# Designing a minibinder against a DUF3717 domain-containing protein

The target, a DUF3717 domain-containing protein from Comamonadaceae: MSQLHFAQLNAALSRCMAEHPPEGQEHRLHADANLMGGLWARMVVERLDTVDLVDVDVRVQQAIELWSPAT

The starting design, a 94-residue minibinder: MKKKKSKKEVEKEIEKAAREYEKLFDKGLPNAPPGKDKKQLLDVMSTLLGQAIFKILRDYGRPDLRDYALEVLKEARKYMKRRIKEKEAEEALQ

Folding the sequences together gives this model.
Amino acid sequence: MSQLHFAQLNAALSRCMAEHPPEGQEHRLHADANLMGGLWARMVVERLDTVDLVDVDVRVQQAIELWSPAT
Amino acid sequence: MKKKKSKKEVEKEIEKAAREYEKLFDKGLPNAPPGKDKKQLLDVMSTLLGQAIFKILRDYGRPDLRDYALEVLKEARKYMKRRIKEKEAEEALQ
């Protein structure tokens, strides 16, 4: 069963937020950062190192792939 | 979404959302590694709270409360920033 590691999510989110910092009085994030941010915050709050990939919304997975650092 | 709610009822919902996100921030703050992750937690929690608050305005048909909602968000962010400073000071003593 495939797992998503916090380090993968954190790297992608951090890269997206660096490129698209929060904007305006509403502190709104880029759409991809918003998608990843919900899962990221949950993993931080609950001290999770991994989650099962089957439990991750496909749109979140696509955002992680898009924003992952290049090799 | 069935009926518009009164100004006071919607204000209560907005305040409740802010308190819930402050509690989540407090729960997550000890888990954030030193440095940038505390700032990232602030930014993520801020955007999630903002989205929750504006959804409340939309669902209850109260766009007239936008400035109140923004002030509540600003106050919640001040709380979270203060908590970051307190946590960093605690870590400096260790």

The site combined a largely nonpolar helical surface, including target M17, G37, G38, W40, A41 and V45, with a more polar loop running from P22 to L29. The binder's second helix lay across both, its first reached target V44, V45 and R47, and its third met the loop at Q25, E26 and H27. Substitutions always refer to the binder. All structures and changes in binding described here were computed, not measured.

Design 1. When we introduced L48Q/L73F/R77M, what we saw was much looser predicted binding. In the second helix, L48 had packed on target G38, which glutamine only grazed. In the third, F73 still met target E26, while M77 lay against H27 without arginine's hydrogen bond. Either loss could have mattered, and the starting design stayed.

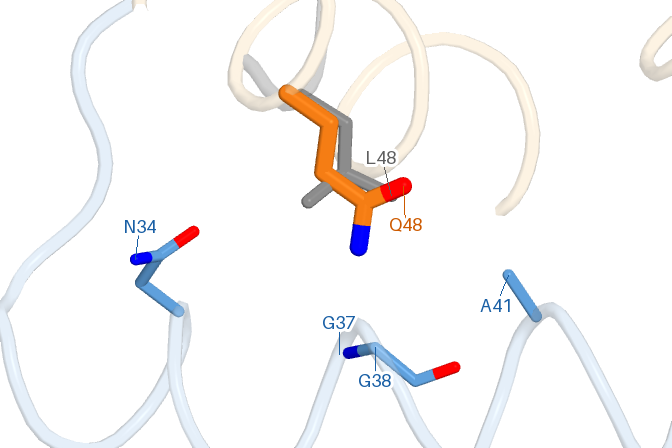
L48Q is shown with target N34, G37, G38 and A41, with the old side chain gray, the new one orange and target residues blue. Dashes in these pictures mark polar contacts in a single prediction; some don't hold up in repeat predictions, and the text doesn't count them.

Design 2. With K27R/F54L/L70H introduced, predicted affinity fell sharply. R27, in the first helix, packed on target V45 as lysine had, and L54, in the second, kept phenylalanine's contact with target E26. H70, in the third, even added hydrogen bonds to target Q25 and E26. These contacts did not explain the drop.

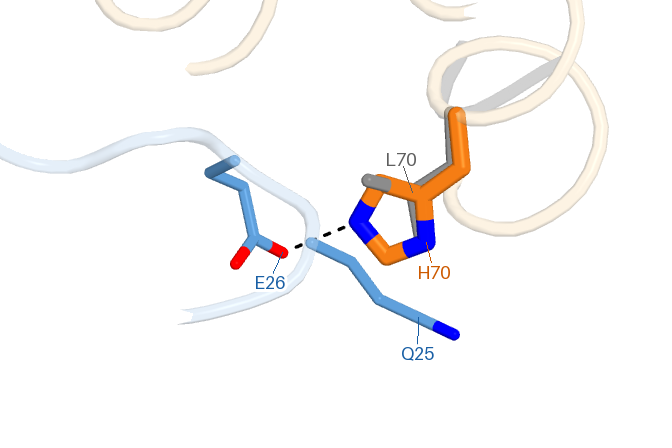
L70H is shown with target Q25 and E26.

Design 3. As I read the prediction, L24F/N31H/F54Y was a large loss for binding. F24, in the first helix, gained packing on target A41 and V45, but Y54 lost hold of target E26. The amide of N31 had hydrogen-bonded to target R47 and the backbone of V44 and V45, whereas histidine merely rested on R47. The new packing apparently could not cover these losses.

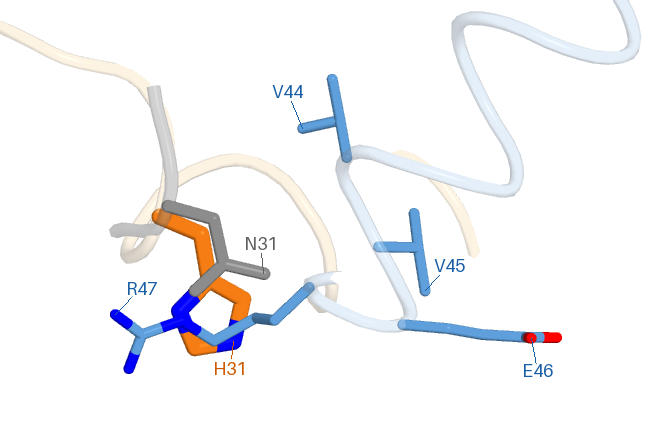
N31H is shown with target V44, V45, E46 and R47.

Design 4. Introducing D43L/Q51M/L70E gave far looser predicted binding, with no reliable placement of the binder. In the second helix, D43 had packed on target M17 and P22, and Q51 had brushed N34. L70 had touched target Q25 and E26, so glutamate there may have brought like charges together, though the cause remained uncertain.

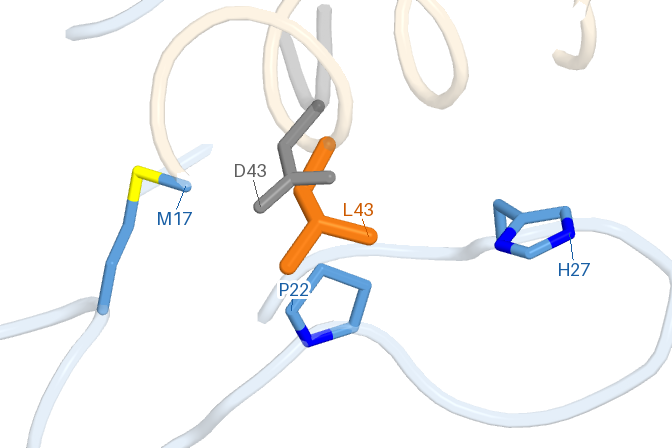
D43L is shown on the earlier design's pose, with target M17, P22 and H27.

Design 5. With D37F/Q40S/T47F in place, computed affinity fell steeply, and the binding arrangement was again uncertain. D37, in a binder loop, had only skimmed the target. In the second helix, Q40 had hydrogen-bonded to target N10 and S14 and packed on M17 and W40, a long reach for serine. T47 had hydrogen-bonded to the backbone of target H27 and L29, which phenylalanine's side chain cannot do.

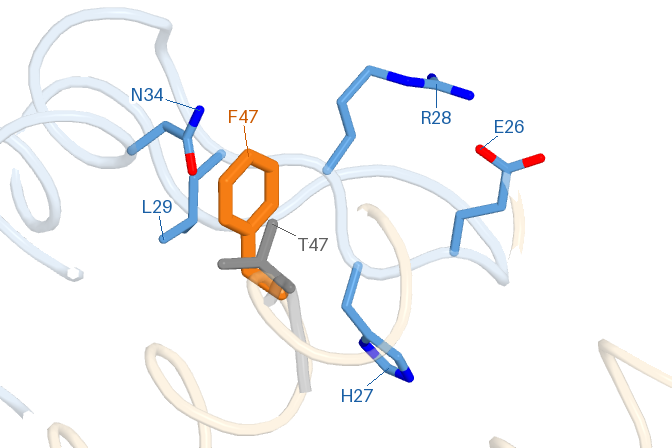
T47F is shown with target E26, H27, R28, L29 and N34.

Design 6. The way I saw it, K27F/A32M/T47L was a heavy predicted loss, leaving no trustworthy model of the complex. K27 had packed on target V45, and A32, in a binder loop, had made no lasting contact. Like phenylalanine, leucine at 47 put a larger, nonpolar group where a hydroxyl had met the target's backbone. That was a plausible shared cause, though neither design isolated it.

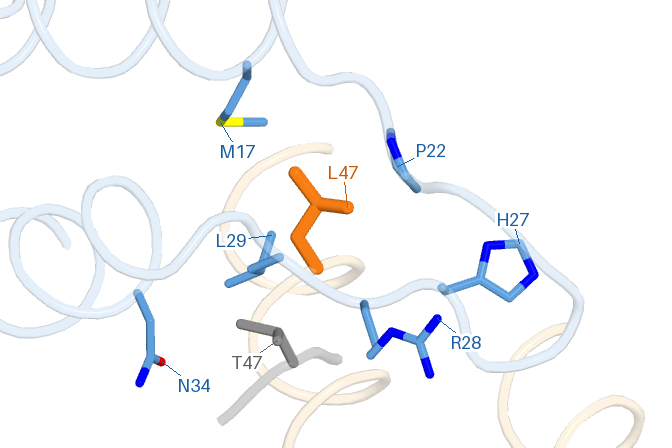
T47L is shown with target M17, P22, H27, R28, L29 and N34.

Design 7. When we introduced K36Q/Q40L/T47S, we saw tighter predicted binding. Loop position 36 made no steady contact before or after. L40 gave up glutamine's hydrogen bonds but packed on target L13 as well as M17 and W40, a nonpolar patch suited to leucine. S47 kept a hydrogen bond to the target's H27 backbone and still touched L29, while neighboring S46 settled against H27. All three substitutions were carried forward as the best design so far.

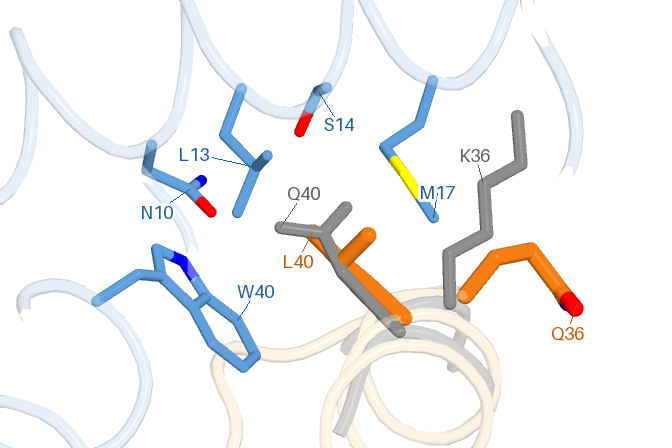
Q40L and K36Q are shown with target N10, L13, S14, M17 and W40.

Design 8. With A17V/S47N/F54L introduced, predicted affinity held about steady. Position 17, in the first helix, remained off the interface, and L54 preserved the packing on target E26. N47 traded the hydrogen bond to the target's H27 backbone for bonds to the L29 backbone and to N34. Another compact polar residue thus seemed acceptable here, but design 7 remained the best design so far.

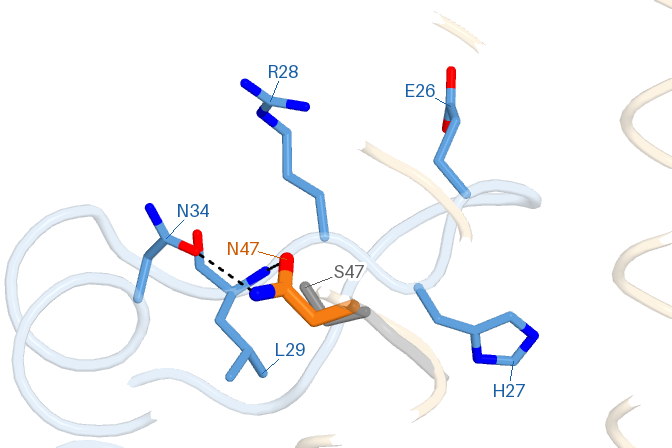
S47N is shown with target E26, H27, R28, L29 and N34.

Design 9. To my eye, L40I/L41Y/F54Y was a major loss for modelled binding. The binder shifted: position 40 left target L13, M17 and W40 for H27, and its neighbor at 41 left W40 for M17. Y54 again failed to hold target E26, and N31 and S47 lost hydrogen bonds to the target's backbone. Isoleucine branches closer to the main chain than leucine, so shape may have mattered as well as hydrophobicity.

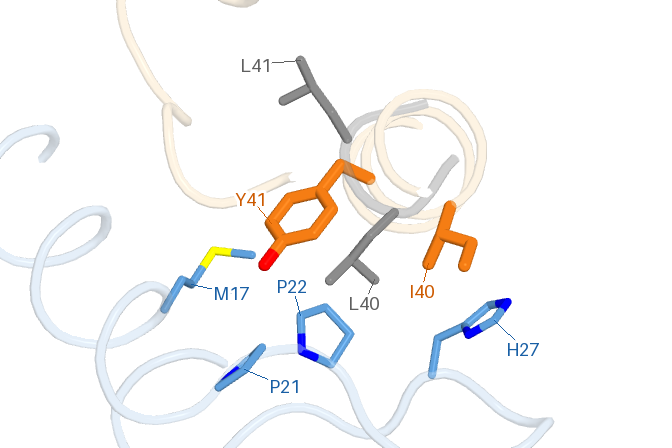
L40I and L41Y are shown with target M17, P21, P22 and H27, with the old binder laid onto the new pose.

Design 10. Introducing D43R/S46D/F54L led to much looser predicted binding. R43 kept target M17 but lost P22, D46 added a hydrogen bond to target H27, and L54 still packed on E26. Binder Q51 also lost a hydrogen bond it made to target N34 in design 7. Since F54L had been tolerated in design 8, suspicion fell on the altered charges and sizes at 43 and 46.

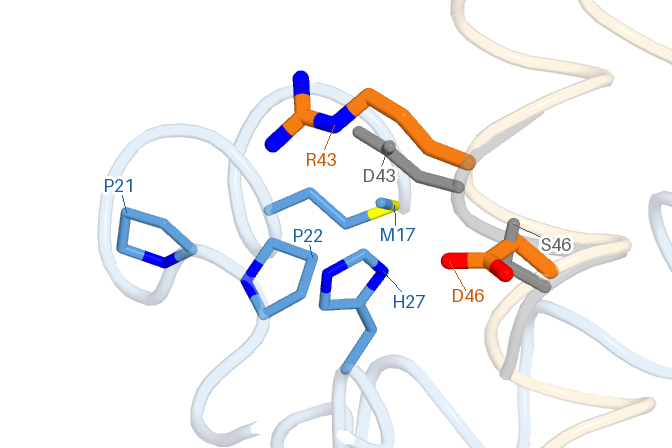
D43R and S46D are shown with target M17, P21, P22 and H27.

Design 11. With S47R/R66H/L73F introduced, computed affinity dropped a long way. R47 packed on target R28 and L29 and hydrogen-bonded to N34, but lost serine's bond to the H27 backbone. In the third helix, position 66 stayed marginal and F73 touched target H27 as well as E26. Asparagine had given up the same bond without evident cost, so arginine's bulk, or its charge beside target R28, seemed a likelier problem.

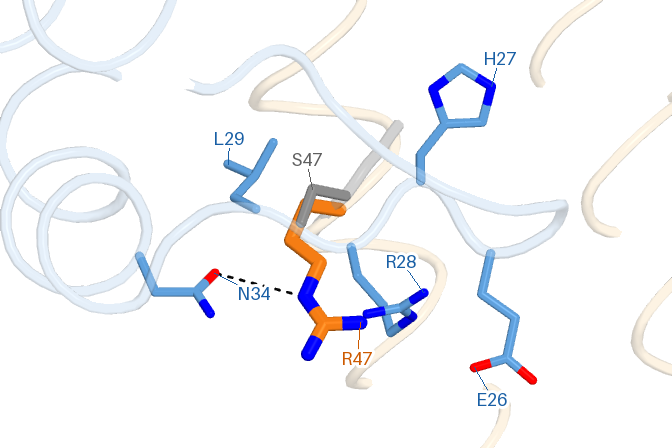
S47R is shown with target E26, H27, R28, L29 and N34.

Design 12. I read L41N/S47T/G50S as a large predicted loss. N41 still touched target W40, and T47 matched serine's contacts. S50, in the second helix, gained a hydrogen bond to the target's E26 backbone, while S46 lost its packing on H27. The contacts explained little, although a polar amide may be a poorer partner than leucine for a tryptophan ring.

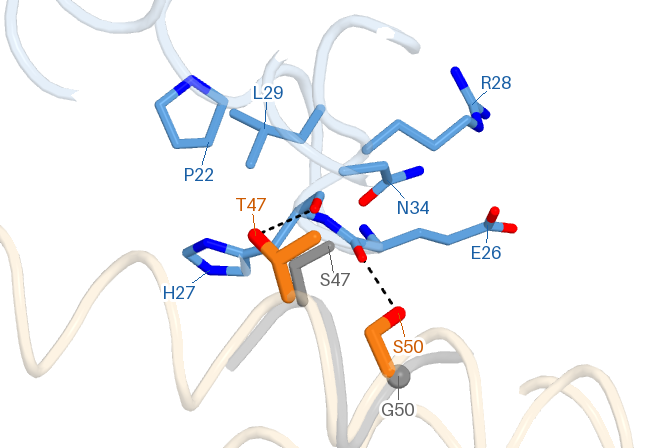
S47T and G50S are shown with target P22, E26, H27, R28, L29 and N34.

Design 13. When we introduced L48I/Q51K/L70R, we saw looser predicted binding. I48, like the leucine in design 7, hardly reached the target helix. R70 kept its packing on target Q25 and formed a salt bridge with E26. K51 lost glutamine's hydrogen bond to target N34, although S47 picked one up. The added charge pair was not enough, perhaps because water competes well for such groups.

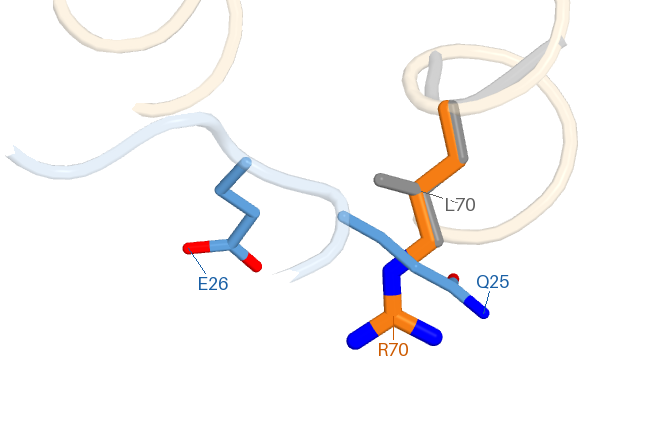
L70R is shown with target Q25 and E26.

Design 14. With D37N/L41I/R77E in place, predicted affinity fell. N37 remained peripheral and I41 still packed on target W40. E77 kept a hydrogen bond to target H27 but lost arginine's packing against it. Binder V44, S47 and L73 gained contacts, so the interface offered no clear explanation.

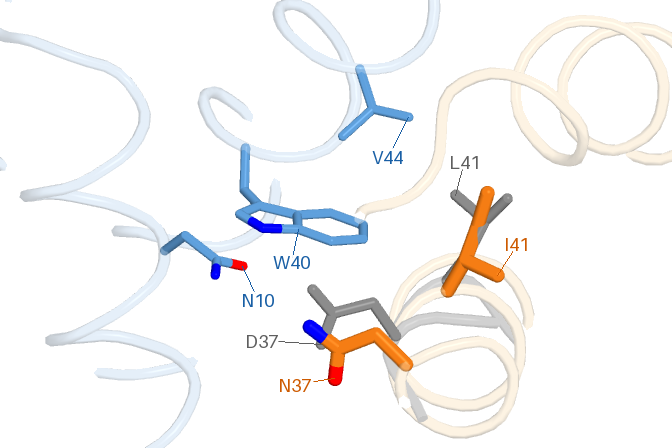
L41I and D37N are shown with target N10, W40 and V44.

Design 15. As I saw it, L24I/L40V/L41W was a severe predicted loss, and the binder could not be placed with confidence. L24 had only brushed target V45, but both L40 and L41 had packed on target W40. Valine may have been too short to cover that patch, or tryptophan too large to fit beside it.

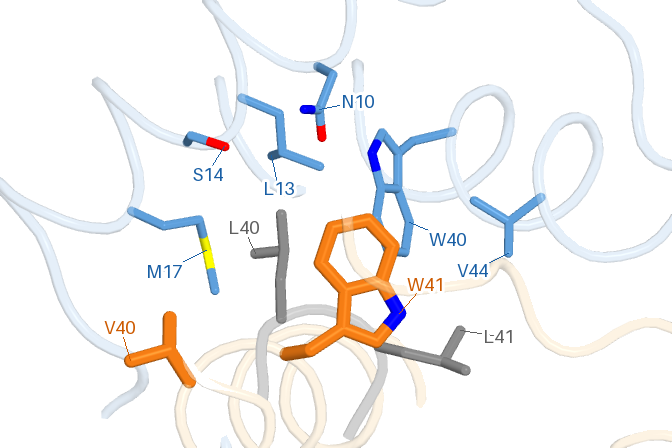
L40V and L41W are shown on the earlier design's pose, with target N10, L13, S14, M17, W40 and V44.

Design 16. Introducing A32P/L40R/R77K gave looser predicted binding. R40 hydrogen-bonded to target N10 and S14, as glutamine once had, and kept M17 and W40, but lost L13. P32 lost alanine's faint contact with target V44, and K77 scarcely reached H27. The binder shifted and N31 lost its hydrogen bonds to the target's backbone, possibly because the adjacent proline constrained the loop.

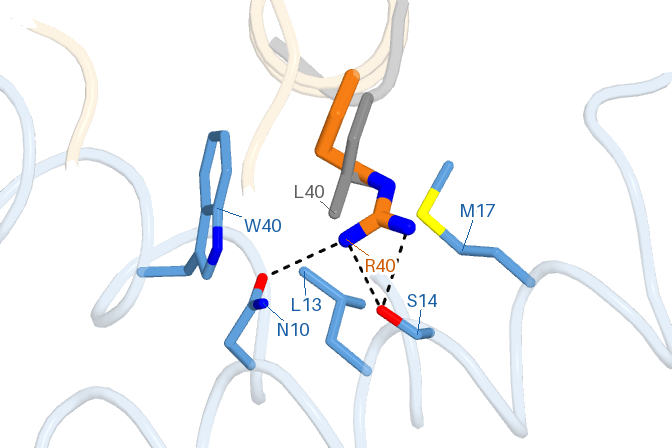
L40R is shown with target N10, L13, S14, M17 and W40.

Design 17. With P30D/M45F/L48Y introduced, predicted affinity rose. Position 30, in the first helix, stayed off the target. In the second helix, F45 packed on target A41 and V45, which methionine had only grazed. Y48 lay on target N34, G37 and G38, hydrogen-bonding to N34 and to the backbone at N34 and G38. Glycines leave a helix's backbone exposed, which probably suited a flat ring tipped with a hydroxyl. Although N31 lost some contacts, the three substitutions together gave the new best design so far.

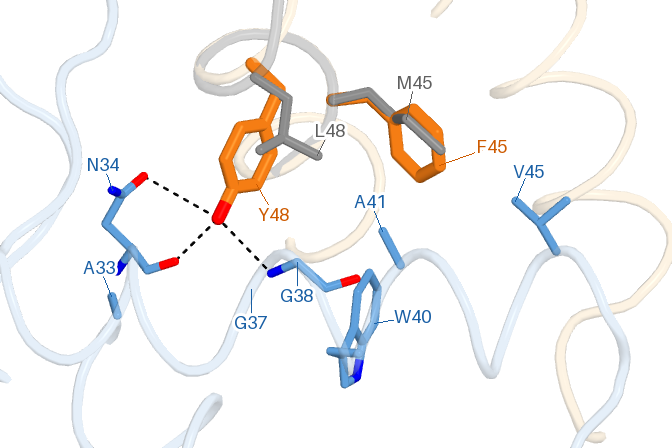
L48Y and M45F are shown with target A33, N34, G37, G38, W40, A41 and V45.

Design 18. In my reading, F54T/L70V/R77L was a large loss for computed binding. T54 nearly let go of target E26, V70 still packed on Q25, and L77 touched H27 without a hydrogen bond. Binder V44 and Y48 also lost some packing, despite small gains elsewhere. The shorter side chains probably supported the target loop less well.

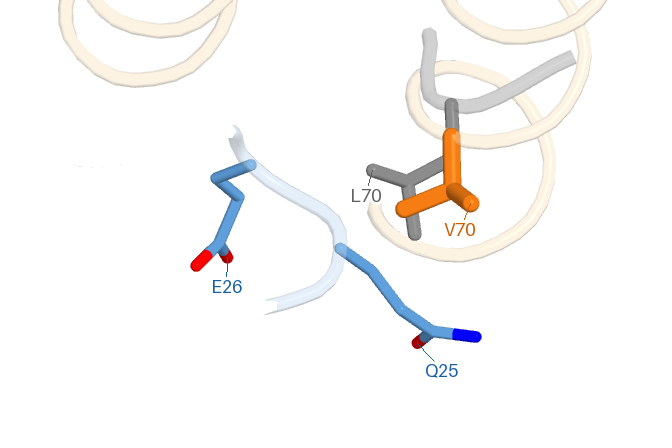
L70V is shown with target Q25 and E26.

The best design overall was design 17, which carried P30D/K36Q/Q40L/M45F/T47S/L48Y. It had a confidently modelled interface and was predicted to bind far better than the starting design.

Its sequence: MKKKKSKKEVEKEIEKAAREYEKLFDKGLDNAPPGQDKKLLLDVFSSYLGQAIFKILRDYGRPDLRDYALEVLKEARKYMKRRIKEKEAEEALQ

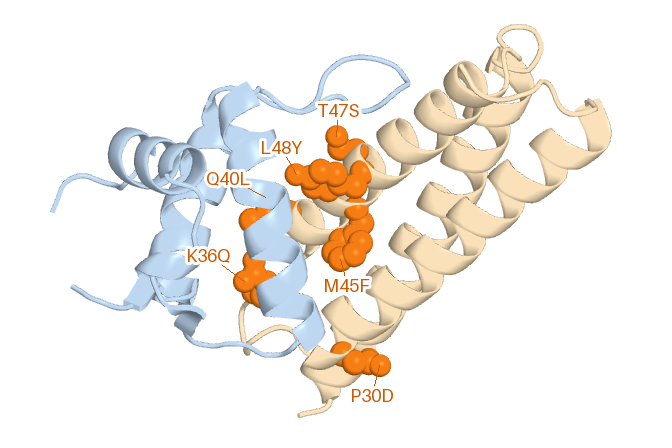
The final complex is shown with the target pale blue, the binder pale orange and the side chains that differ from the start as orange spheres.

Because substitutions came in groups, each preference is an inference. The predictions favored a binder whose second helix carried most of the interface: leucines at 40 and 41 on the patch around target W40, V44 against target G37 and W40, phenylalanine at 45 on target A41 and V45, and tyrosine at 48 over the target's glycines. Beside the target loop, they favored a small polar residue at 47, such as serine or asparagine, and a nonpolar one at 54, either phenylalanine or leucine. They also favored keeping D43 against target M17 and P22, and N31, Q51 and R77 for hydrogen bonds to the target's V45 backbone, N34 and H27, respectively.

The predictions counseled against large side chains at 47, isoleucine or valine at 40, tyrosine at 54, and replacing L41, L70 or R77. An extra hydrogen bond or salt bridge was no guarantee of tighter predicted binding. The favored designs covered the target's nonpolar helical surface while keeping polar partners for its exposed backbone.